# Mutating a nanobody against a HEPN domain protein

The starting design was a 119-residue nanobody modelled against a helical face of a HEPN domain-containing protein from a Candidatus Woesearchaeota archaeon. All structures and outcomes described here were computed, and none was tested by experiment.

Target sequence: MNWDELLNKGIVRKTFPDKLLADSLIQESAKKLRTIRKIAIDSDSAGMIIVELYEALREICEAIAINKGFKIYTHEAITCFIKEILGEDLISAKFDRYRKIRNGADYYGESPEIGETQKASLEIPRLINDLEKYLR

Starting nanobody: EVQLQESGGGLVQAGGSLRLSCAASGRTFGSYIMGWFRQAPGKEREFVAEILVNIGLTYYADSVKGRFTISRDNAKNTVYLQMNSLKPEDTAVYYCAALDIGAGLIEYWGQGTQVTVSS

A model of the two together, with the target as the first chain:
Amino acid sequence: MNWDELLNKGIVRKTFPDKLLADSLIQESAKKLRTIRKIAIDSDSAGMIIVELYEALREICEAIAINKGFKIYTHEAITCFIKEILGEDLISAKFDRYRKIRNGADYYGESPEIGETQKASLEIPRLINDLEKYLR
Amino acid sequence: EVQLQESGGGLVQAGGSLRLSCAASGRTFGSYIMGWFRQAPGKEREFVAEILVNIGLTYYADSVKGRFTISRDNAKNTVYLQMNSLKPEDTAVYYCAALDIGAGLIEYWGQGTQVTVSS
């Protein structure tokens, strides 16, 4: 589904930019990154950590969207926003991969391998760093 | 590798002000969450304030809100903590910390600077 179809179906809505909400999301993302850094990754924690890493990334993407005057109601539509509005094909593909991994861990009780969470703990903060230019 | 050097600690009377500095050297670019933590004798280290360096967004512990201000001088790679209306309970070793997001959450700590607030 492309961006225009998402708008027509109400999955994304045009709204006034909301800097206070965007700043709150950015602060929540930073808090998650700081907290996750303190937690050792093992078989008990790996699922929780990858979910929180994903949420930190999602919060940055939502903050960018809100600052551009869009409210996005599904995580899948954020993939479209990154690709079609930001023009970031690689980041969009990585976001979508982590969204699917998070869904497996959170909703279906699937445990990610510790190595997958270790990789995410390096890659997701780098994705957030690369997206930071859209928050200025 | 980033190295952090705190300065500006000392002895001050209650109600006074003090400005801490944290100079970062080594790697000089990337996105950082920089901030201050403190540890009073016999207590655990606690969060004081942080700044998202490239965005300028700040966050404070409730106990220091309205009294402390964190800021950055990008040209000097230095973060400041302006501490006003100091209280004896602010007495602690203050540590500068940096979290390098661009390098995948690599954390750096300074050696600490003593702040003592007398009654």
């Amino acid at each position: 589904m492309n961006w225009d179809e998402l708008l027509n179906k109400g999955i994304v809505r045009k709204t006034f930019p909301d800097k206070l909400l965007a700043d709150s999301l950015i602060q929540e993302s930073a808090k998650k990154l700081r907290t996750i850094r303190k937690i050792a990754i093992d078989s008990d924690s790996a699922g929780m950590i990858i979910v929180e890493l994903y949420e930190a990334l999602r919060e940055i993407c939502e903050a960018i969207a809100i600052n551009k005057g869009f409210k996005i109601y599904t995580h899948e539509a954020i993939t479209c926003f990154i690709k079609e509005i930001l023009g970031e094909d690689l980041i969009s593909a990585k976001f979508d991969r982590y969204r699917k991994i998070r869904n497996g861990a959170d909703y279906y009780g699937e445990s990610p391998e510790i190595g997958e969470t270790q990789k995410a703990s390096l890659e997701i903060p780098r994705l957030i760093n690369d997206l930071e230019k859209y928050l200025r | 590798e980033v190295q952090l050097q705190e300065s500006g600690g000392g002895l001050v009377q209650a109600g006074g002000s003090l400005r801490l500095s944290c100079a970062a050297s080594g790697r000089t670019f990337g996105s950082y969450i920089m901030g201050w933590f403190r540890q009073a004798p016999g207590k655990e280290r606690e969060f004081v304030a942080e700044i998202l360096v490239n965005i300028g967004l700040t966050y404070y512990a409730d106990s220091v809100k309205g009294r402390f201000t964190i800021s950055r001088d990008n040209a000097k790679n230095t973060v400041y903590l302006q501490m006003n209306s100091l209280k004896p309970e602010d007495t602690a070793v203050y540590y500068c910390a940096a979290l390098d997001i661009g390098a995948g959450l690599i954390e750096y700590w300074g050696q600490g600077t003593q702040v003592t607030v007398s009654s």

All three binding loops reached the target. In CDR1, Ser31 hydrogen-bonded to target Asn129 and Glu132, while Ile33 rested on target Ala30. In CDR2, Glu50 formed a salt bridge with target Arg34, Asn54 and Ile55 met target Glu132, and Leu57 lay across target Asp23, Ile26 and Gln27. In CDR3, Leu99 leaned on target Arg37, and Ile101 and Leu105 covered target Leu33 and Pro125.

Each round mutated the best nanobody so far, called the parent, and only an improvement replaced it.

## Round 1: leucine 99 to glutamate

Leu99 in CDR3 packed against target Arg37. Following its mutation to glutamate, the predicted complex was far less stable, and the nanobody could not be placed reliably. An acid beside arginine might seem attractive, but leucine probably supplied nonpolar packing that a charged group could not replace.

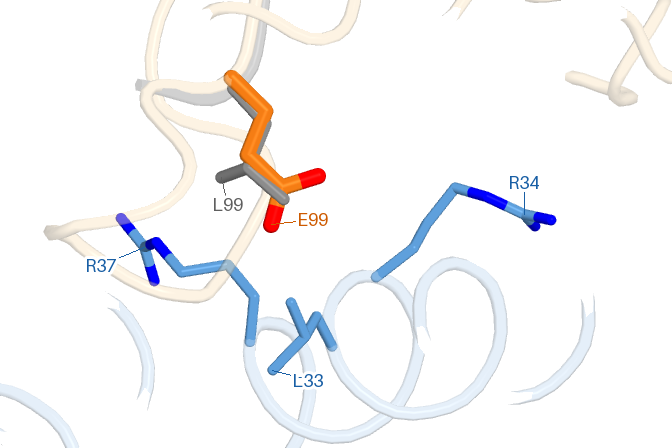
Leucine 99 to glutamate, laid onto the parent's pose, with the old side chain gray, the new one orange, and target Leu33, Arg34 and Arg37 blue. The close-ups each come from a single predicted structure, whose polar contacts are dashed; the text follows the consensus of the predictions, so the two can differ.

## Round 2: serine 31 to threonine and leucine 99 to serine

Ser31 hydrogen-bonded to target Asn129 and Glu132, and Leu99 touched target Arg37. When both mutations were introduced, predicted binding was greatly weakened. No dependable pose emerged. Losing the leucine again was a plausible cause, although threonine's share could not be separated.

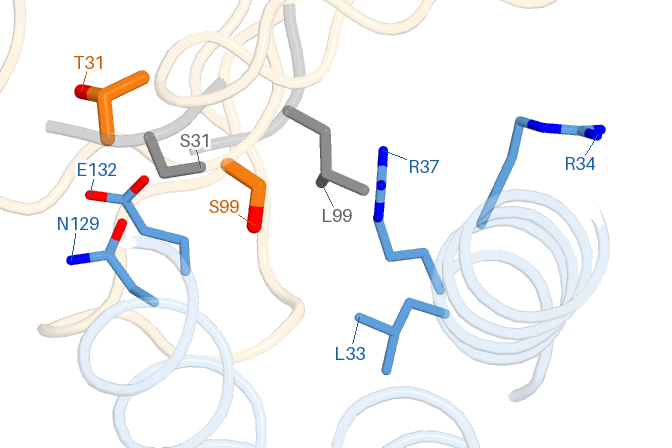
Serine 31 to threonine and leucine 99 to serine, with target Leu33, Arg34, Arg37, Asn129 and Glu132.

## Round 3: glycine 104 to leucine

Gly104 in CDR3 grazed target Ser121, Leu122, Pro125 and Arg126. The leucine variant was predicted to bind far less strongly than the parent, and its placement was uncertain. Having no side chain, glycine may have let the loop approach this helix more closely than leucine could.

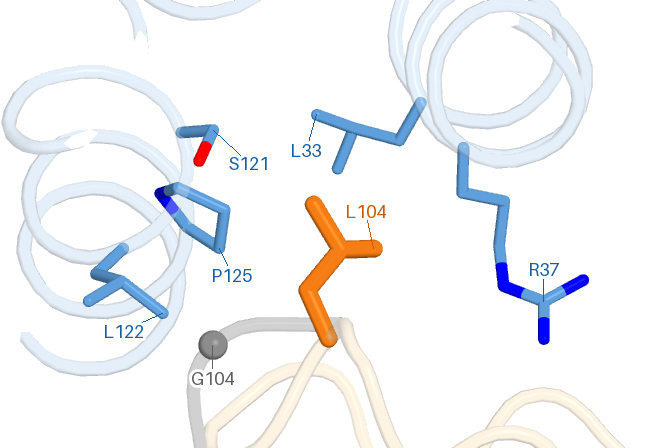
Glycine 104 to leucine, with target Leu33, Arg37, Ser121, Leu122 and Pro125.

## Round 4: phenylalanine 29 to aspartate and glycine 102 to serine

Phe29 in CDR1 had no lasting target contact, while Gly102 in CDR3 brushed target Arg126 and Asn129. Together the mutations produced looser modelled binding, with no trustworthy pose. Phenylalanine at this position often anchors CDR1 in the nanobody's core, so aspartate may have unsettled the loop, though the pair left the cause open.

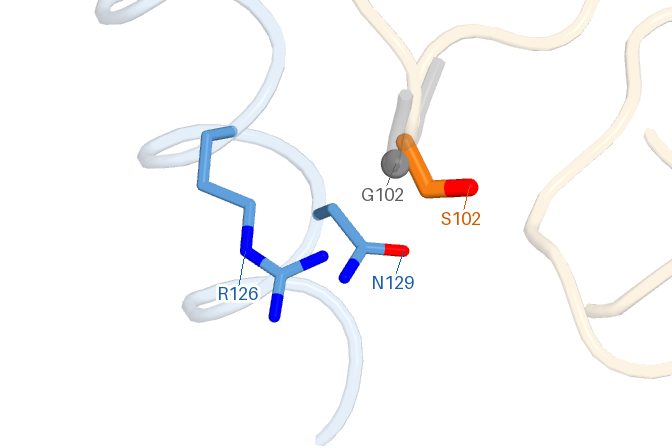
Glycine 102 to serine, with target Arg126 and Asn129.

## Round 5: glycine 104 to arginine

Gly104, lying lightly against the target helix around Leu122 and Pro125, was given a long, positively charged side chain. This nanobody was predicted to underperform the parent by a wide margin and found no settled position. As with leucine, lack of room was a likely reason.

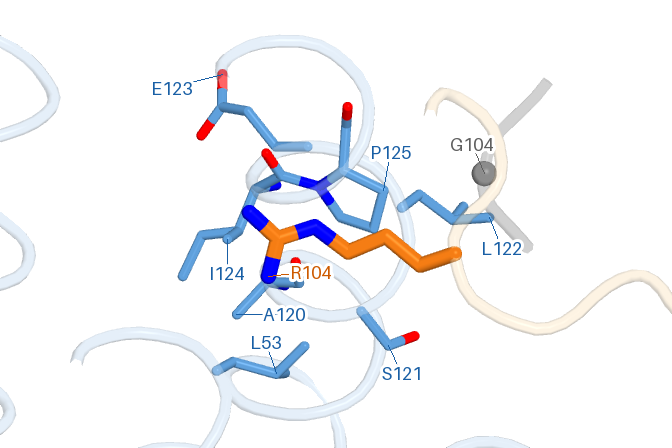
Glycine 104 to arginine, laid onto the parent's pose, with target Leu53 and Ala120 through Pro125.

## Round 6: tyrosine 59 to methionine

Tyr59 in CDR2 made no consistent contact with the target. Following its mutation to methionine, the computed complex was far more stable, and this variant became the parent.

Met59 lightly touched target Gln27, Lys31 and Arg34. Framework Phe47 now packed against target Arg34 and binder Leu99 reached target Leu33, while binder Leu52 left target Ala30. Methionine's own contacts were modest, so the gain may have come from a slimmer, flexible side chain letting the surrounding surface settle better.

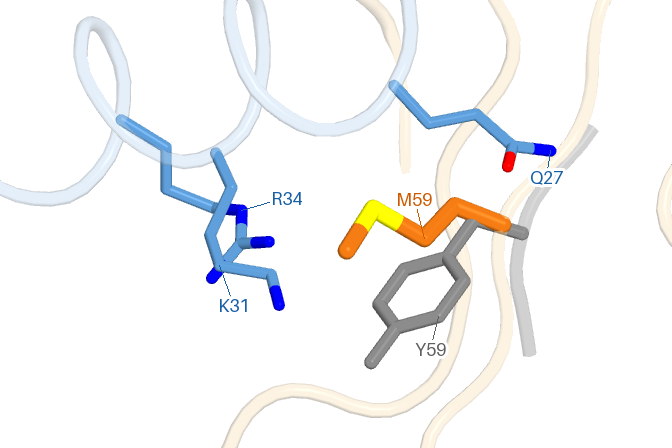
Tyrosine 59 to methionine, with target Gln27, Lys31 and Arg34.

## Round 7: glycine 104 to glutamate

In the new parent, Gly104 still skimmed target Ser121, Leu122, Pro125 and Arg126. When glutamate was introduced, predicted binding was severely weakened and the pose became unreliable. Nonpolar, positive and negative replacements had all fared badly, which pointed to size or backbone shape more than charge.

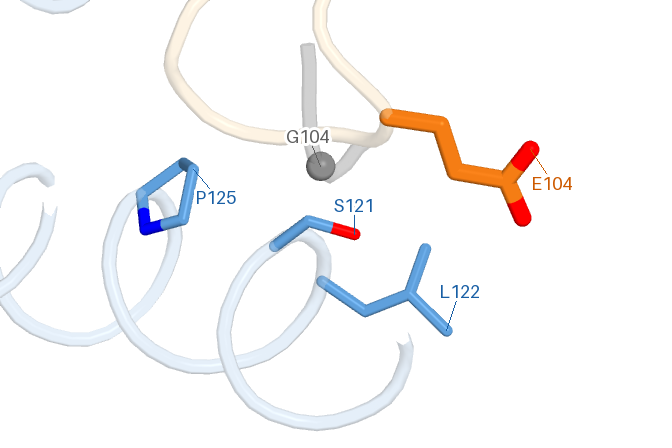
Glycine 104 to glutamate, with target Ser121, Leu122 and Pro125.

## Round 8: leucine 105 to isoleucine

Leu105 in CDR3 rested on target Leu33 and Pro125. The isoleucine variant was expected to bind less strongly than the parent. Ile105 kept target Pro125 but traded Leu33 for Arg37, and binder Ile101 lost its packing on target Leu33 and Pro125. Branching nearer the backbone apparently disturbed how the loop fitted this nonpolar patch.

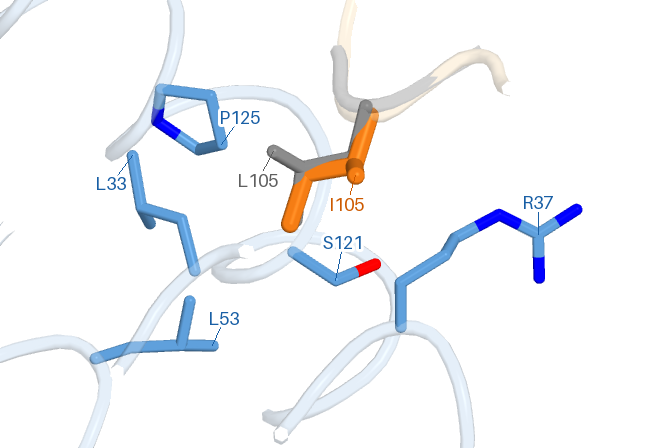
Leucine 105 to isoleucine, with target Leu33, Arg37, Leu53, Ser121 and Pro125.

## Round 9: isoleucine 101 to asparagine and glycine 102 to tyrosine

Ile101 covered target Leu33 and Pro125, and Gly102 just reached target Arg126 and Asn129. Compared with the parent, the pair produced much looser predicted binding and no credible docking position. A polar amide on a nonpolar patch, a bulky ring in place of glycine, or both could have been responsible.

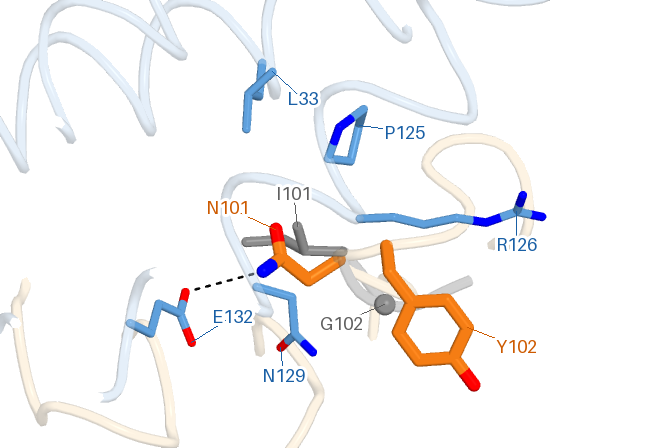
Isoleucine 101 to asparagine and glycine 102 to tyrosine, with target Leu33, Pro125, Arg126, Asn129 and Glu132.

## Round 10: leucine 57 to threonine

Leu57 in CDR2 spanned target Asp23, Ile26 and Gln27. The threonine variant roughly matched the parent in predicted binding and was not kept. Thr57 retained target Ile26 and Gln27, binder Ser31 gained packing on target Asn129, and binder Ile101 slipped off target Leu33 and Pro125. A smaller side chain seemed adequate here.

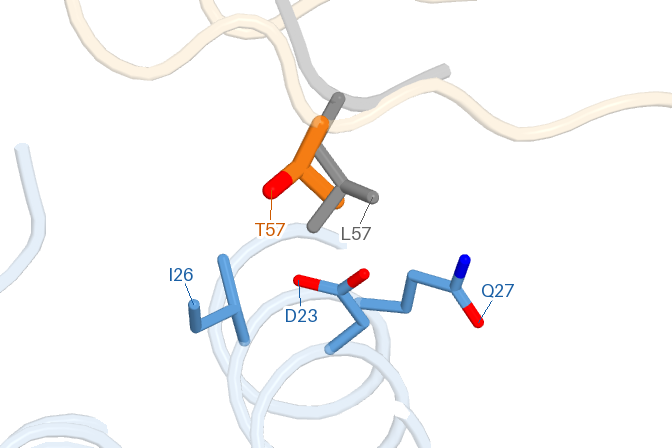
Leucine 57 to threonine, with target Asp23, Ile26 and Gln27.

## Round 11: serine 31 to asparagine and glycine 104 to methionine

Ser31 hydrogen-bonded to target Asn129 and Glu132, while Gly104 sat near target Leu122 and Pro125. Following both mutations, the modelled complex was far less stable and had no well-defined arrangement. Earlier results at position 104 made methionine the likelier cause, without clearing asparagine.

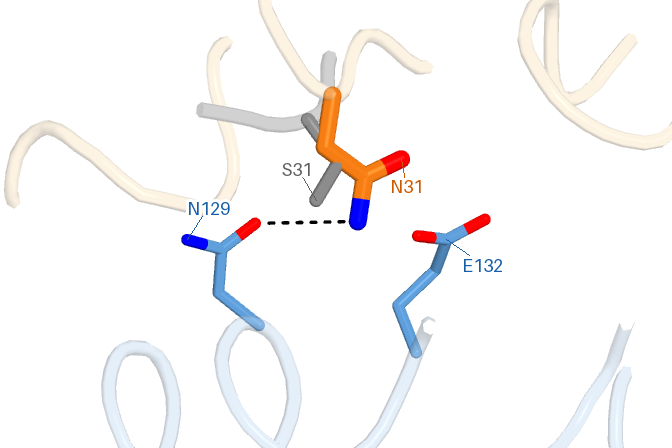
Serine 31 to asparagine, with target Asn129 and Glu132.

## Round 12: isoleucine 55 to tyrosine

Ile55 in CDR2 nestled among target Ile26, Glu132, Leu135 and Arg136. When tyrosine was introduced, computed binding was weakened. Tyr55 gained a hydrogen bond to target Asp23 and kept Ile26 and Leu135, but no longer packed against target Glu132 or Arg136. Binder Leu99 also left target Leu33. The new bond apparently did not repay the lost packing.

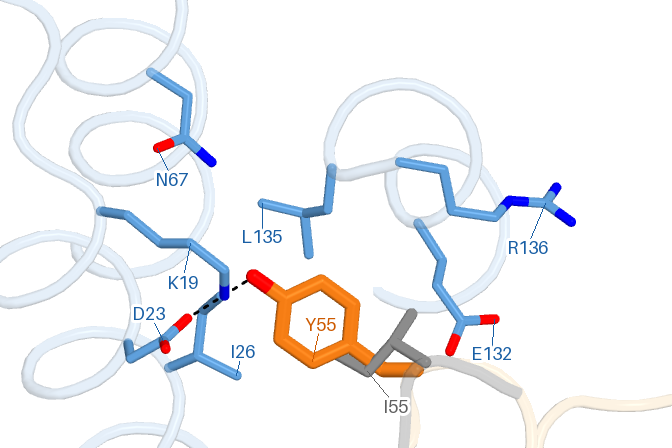
Isoleucine 55 to tyrosine, with target residues including Asp23, Ile26, Glu132, Leu135 and Arg136.

## Round 13: serine 31 to alanine

Ser31 formed hydrogen bonds with target Asn129 and Glu132, and alanine removed its hydroxyl. The variant was predicted to bind more strongly than the parent, so Ala31 was carried forward with Met59.

Ala31 had no persistent target contact. However, binder Tyr32 now packed against target Glu132, and binder Ile101 gained target Ile128 while losing Leu33. Binder Leu99 lost target Arg37. Exposed hydrogen bonds compete with water and can be worth little, so releasing these may have allowed better packing nearby.

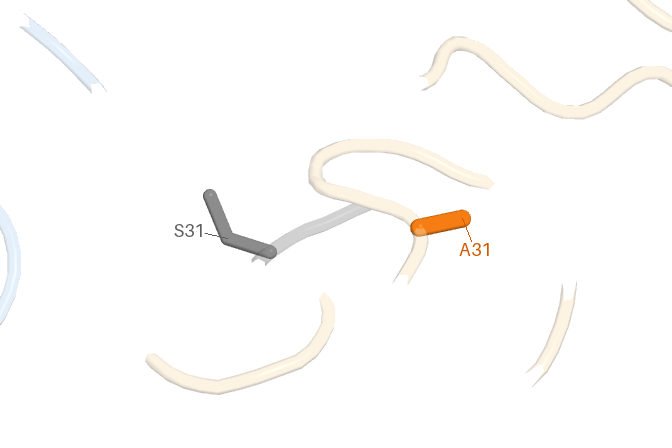
Serine 31 to alanine, with the previous nanobody laid onto the new pose.

## Round 14: asparagine 54 to histidine and isoleucine 55 to arginine

Asn54 hydrogen-bonded to target Glu132, and Ile55 packed against target Glu132 and Leu135. These CDR2 mutations produced looser predicted binding than the parent's.

His54 only grazed target Glu132. Arg55 formed a salt bridge with that glutamate, touched target Ile26 and Leu135, and hydrogen-bonded to the latter's backbone. Framework Phe37 lost its contact with target Arg34. The new polar links may not have offset those losses, but neither mutation was tested alone.

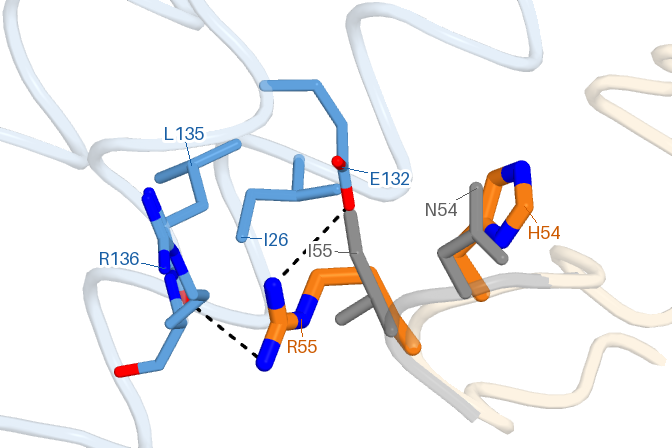
Asparagine 54 to histidine and isoleucine 55 to arginine, with target Ile26, Glu132, Leu135 and Arg136.

## Round 15: leucine 57 to tyrosine and isoleucine 101 to leucine

Leu57 lay on target Asp23, Ile26 and Gln27. Ile101 touched target Pro125, Ile128 and Asn129 and shared a backbone hydrogen bond with target Arg126. The double mutant fell far short of the parent in predicted binding.

Tyr57 hydrogen-bonded to target Asp23 but lost Gln27. Leu101 added target Leu33 but lost the backbone bond, and framework Phe37 left target Arg34. The altered shapes may have shifted the nanobody, though these contacts did not readily explain so large a drop.

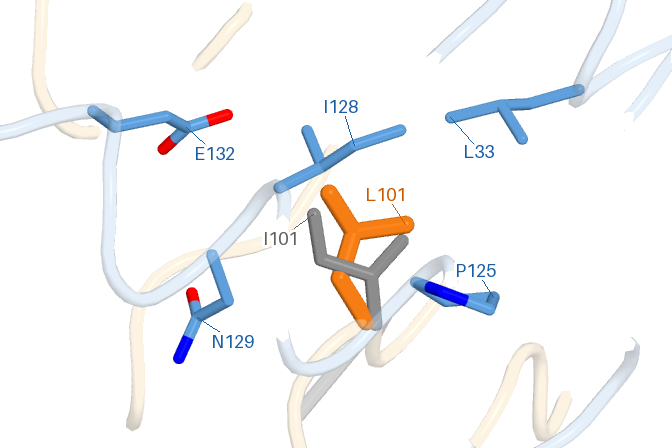
Isoleucine 101 to leucine, with target Leu33, Pro125, Ile128, Asn129 and Glu132.

## Round 16: glutamate 107 to aspartate

Glu107 in CDR3 rested against target Arg37. Following its shortening to aspartate, the predicted complex was about equally stable, and the parent stayed. Asp107 kept the packing and added a salt bridge with that arginine, a gain perhaps cancelled by the cost of drawing both charges out of water.

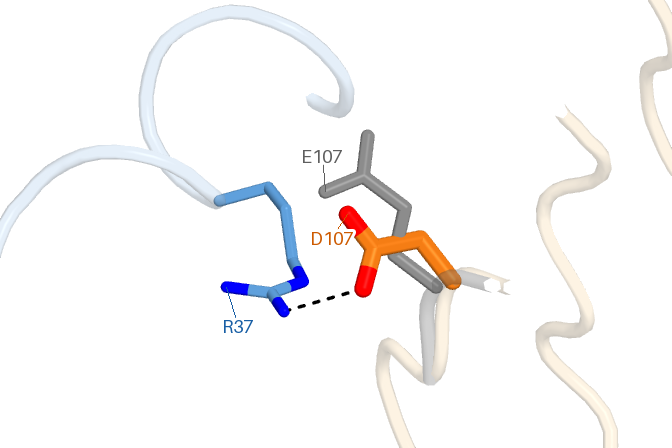
Glutamate 107 to aspartate, with target Arg37.

## Round 17: glutamate 50 to aspartate

Glu50 in CDR2 formed a salt bridge with target Arg34. When aspartate was introduced, modelled binding was essentially unchanged, and Glu50 was retained. Asp50 preserved the bridge, suggesting that the flexible arginine could meet an acid of either length.

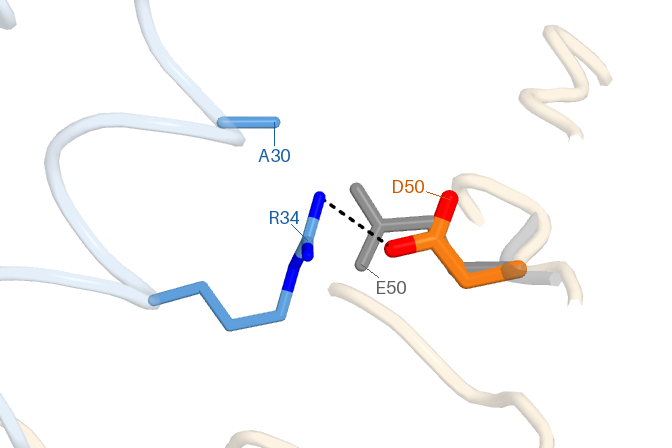
Glutamate 50 to aspartate, with target Ala30 and Arg34.

## Round 18: glycine 102 to serine and glutamate 107 to aspartate

Gly102 brushed target Arg126 and Asn129, and Glu107 leaned on target Arg37. The variant was computed to bind more strongly than the parent, and both mutations were kept.

Ser102 made the same light contacts as glycine. Asp107 formed its salt bridge with target Arg37, and binder Leu99 regained packing on that arginine. Because aspartate alone had been neutral, serine probably contributed, either by itself or in concert with it, perhaps by restraining CDR3. This also suggested that the loss in round 4 owed more to replacing binder Phe29.

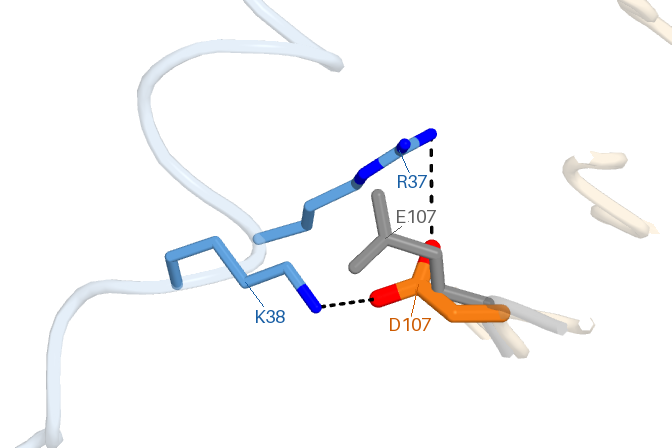
Glutamate 107 to aspartate, with target Arg37 and Lys38.

## The final design

The best design came from round 18 and was predicted to bind far better than the start, in a confidently modelled pose. It combined serine 31 to alanine, tyrosine 59 to methionine, glycine 102 to serine and glutamate 107 to aspartate.

Final nanobody: EVQLQESGGGLVQAGGSLRLSCAASGRTFGAYIMGWFRQAPGKEREFVAEILVNIGLTMYADSVKGRFTISRDNAKNTVYLQMNSLKPEDTAVYYCAALDISAGLIDYWGQGTQVTVSS

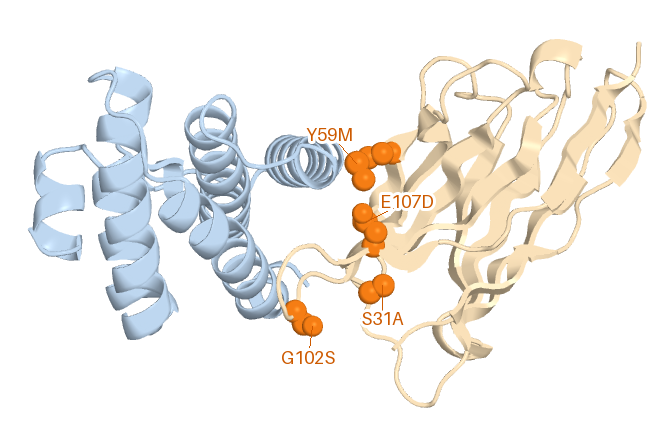
The whole final complex, with the target pale blue, the nanobody pale orange, and side chains that differ from the start as orange spheres.

## What this target wanted from a binder

The predictions favored a closely fitted, nonpolar CDR3, with Leu99 on target Arg37, Ile101 on target Pro125 and Ile128, and Leu105 on target Ile36, Arg37 and Pro125. They also favored glycine at position 104 and the pairing of Ser102 with Asp107. Target Arg34 was met by framework Phe37 and Phe47 and by an acid at binder position 50, where either length served.

In CDR2, the preferred residues were Asn54 bonded to target Glu132, Ile55 on target Leu135, leucine or threonine at 57, and flexible Met59, which gave the largest predicted gain and finished against target Gln27 and Ala30. In CDR1, alanine was favored at 31, with neighboring Tyr32 doing the packing.

The predictions argued against polar replacements for Leu99, large side chains at 104, isoleucine at 105 and tyrosine at 55. On this surface, an added hydrogen bond or salt bridge did not by itself improve predicted binding, and preserving the fit appeared to matter more.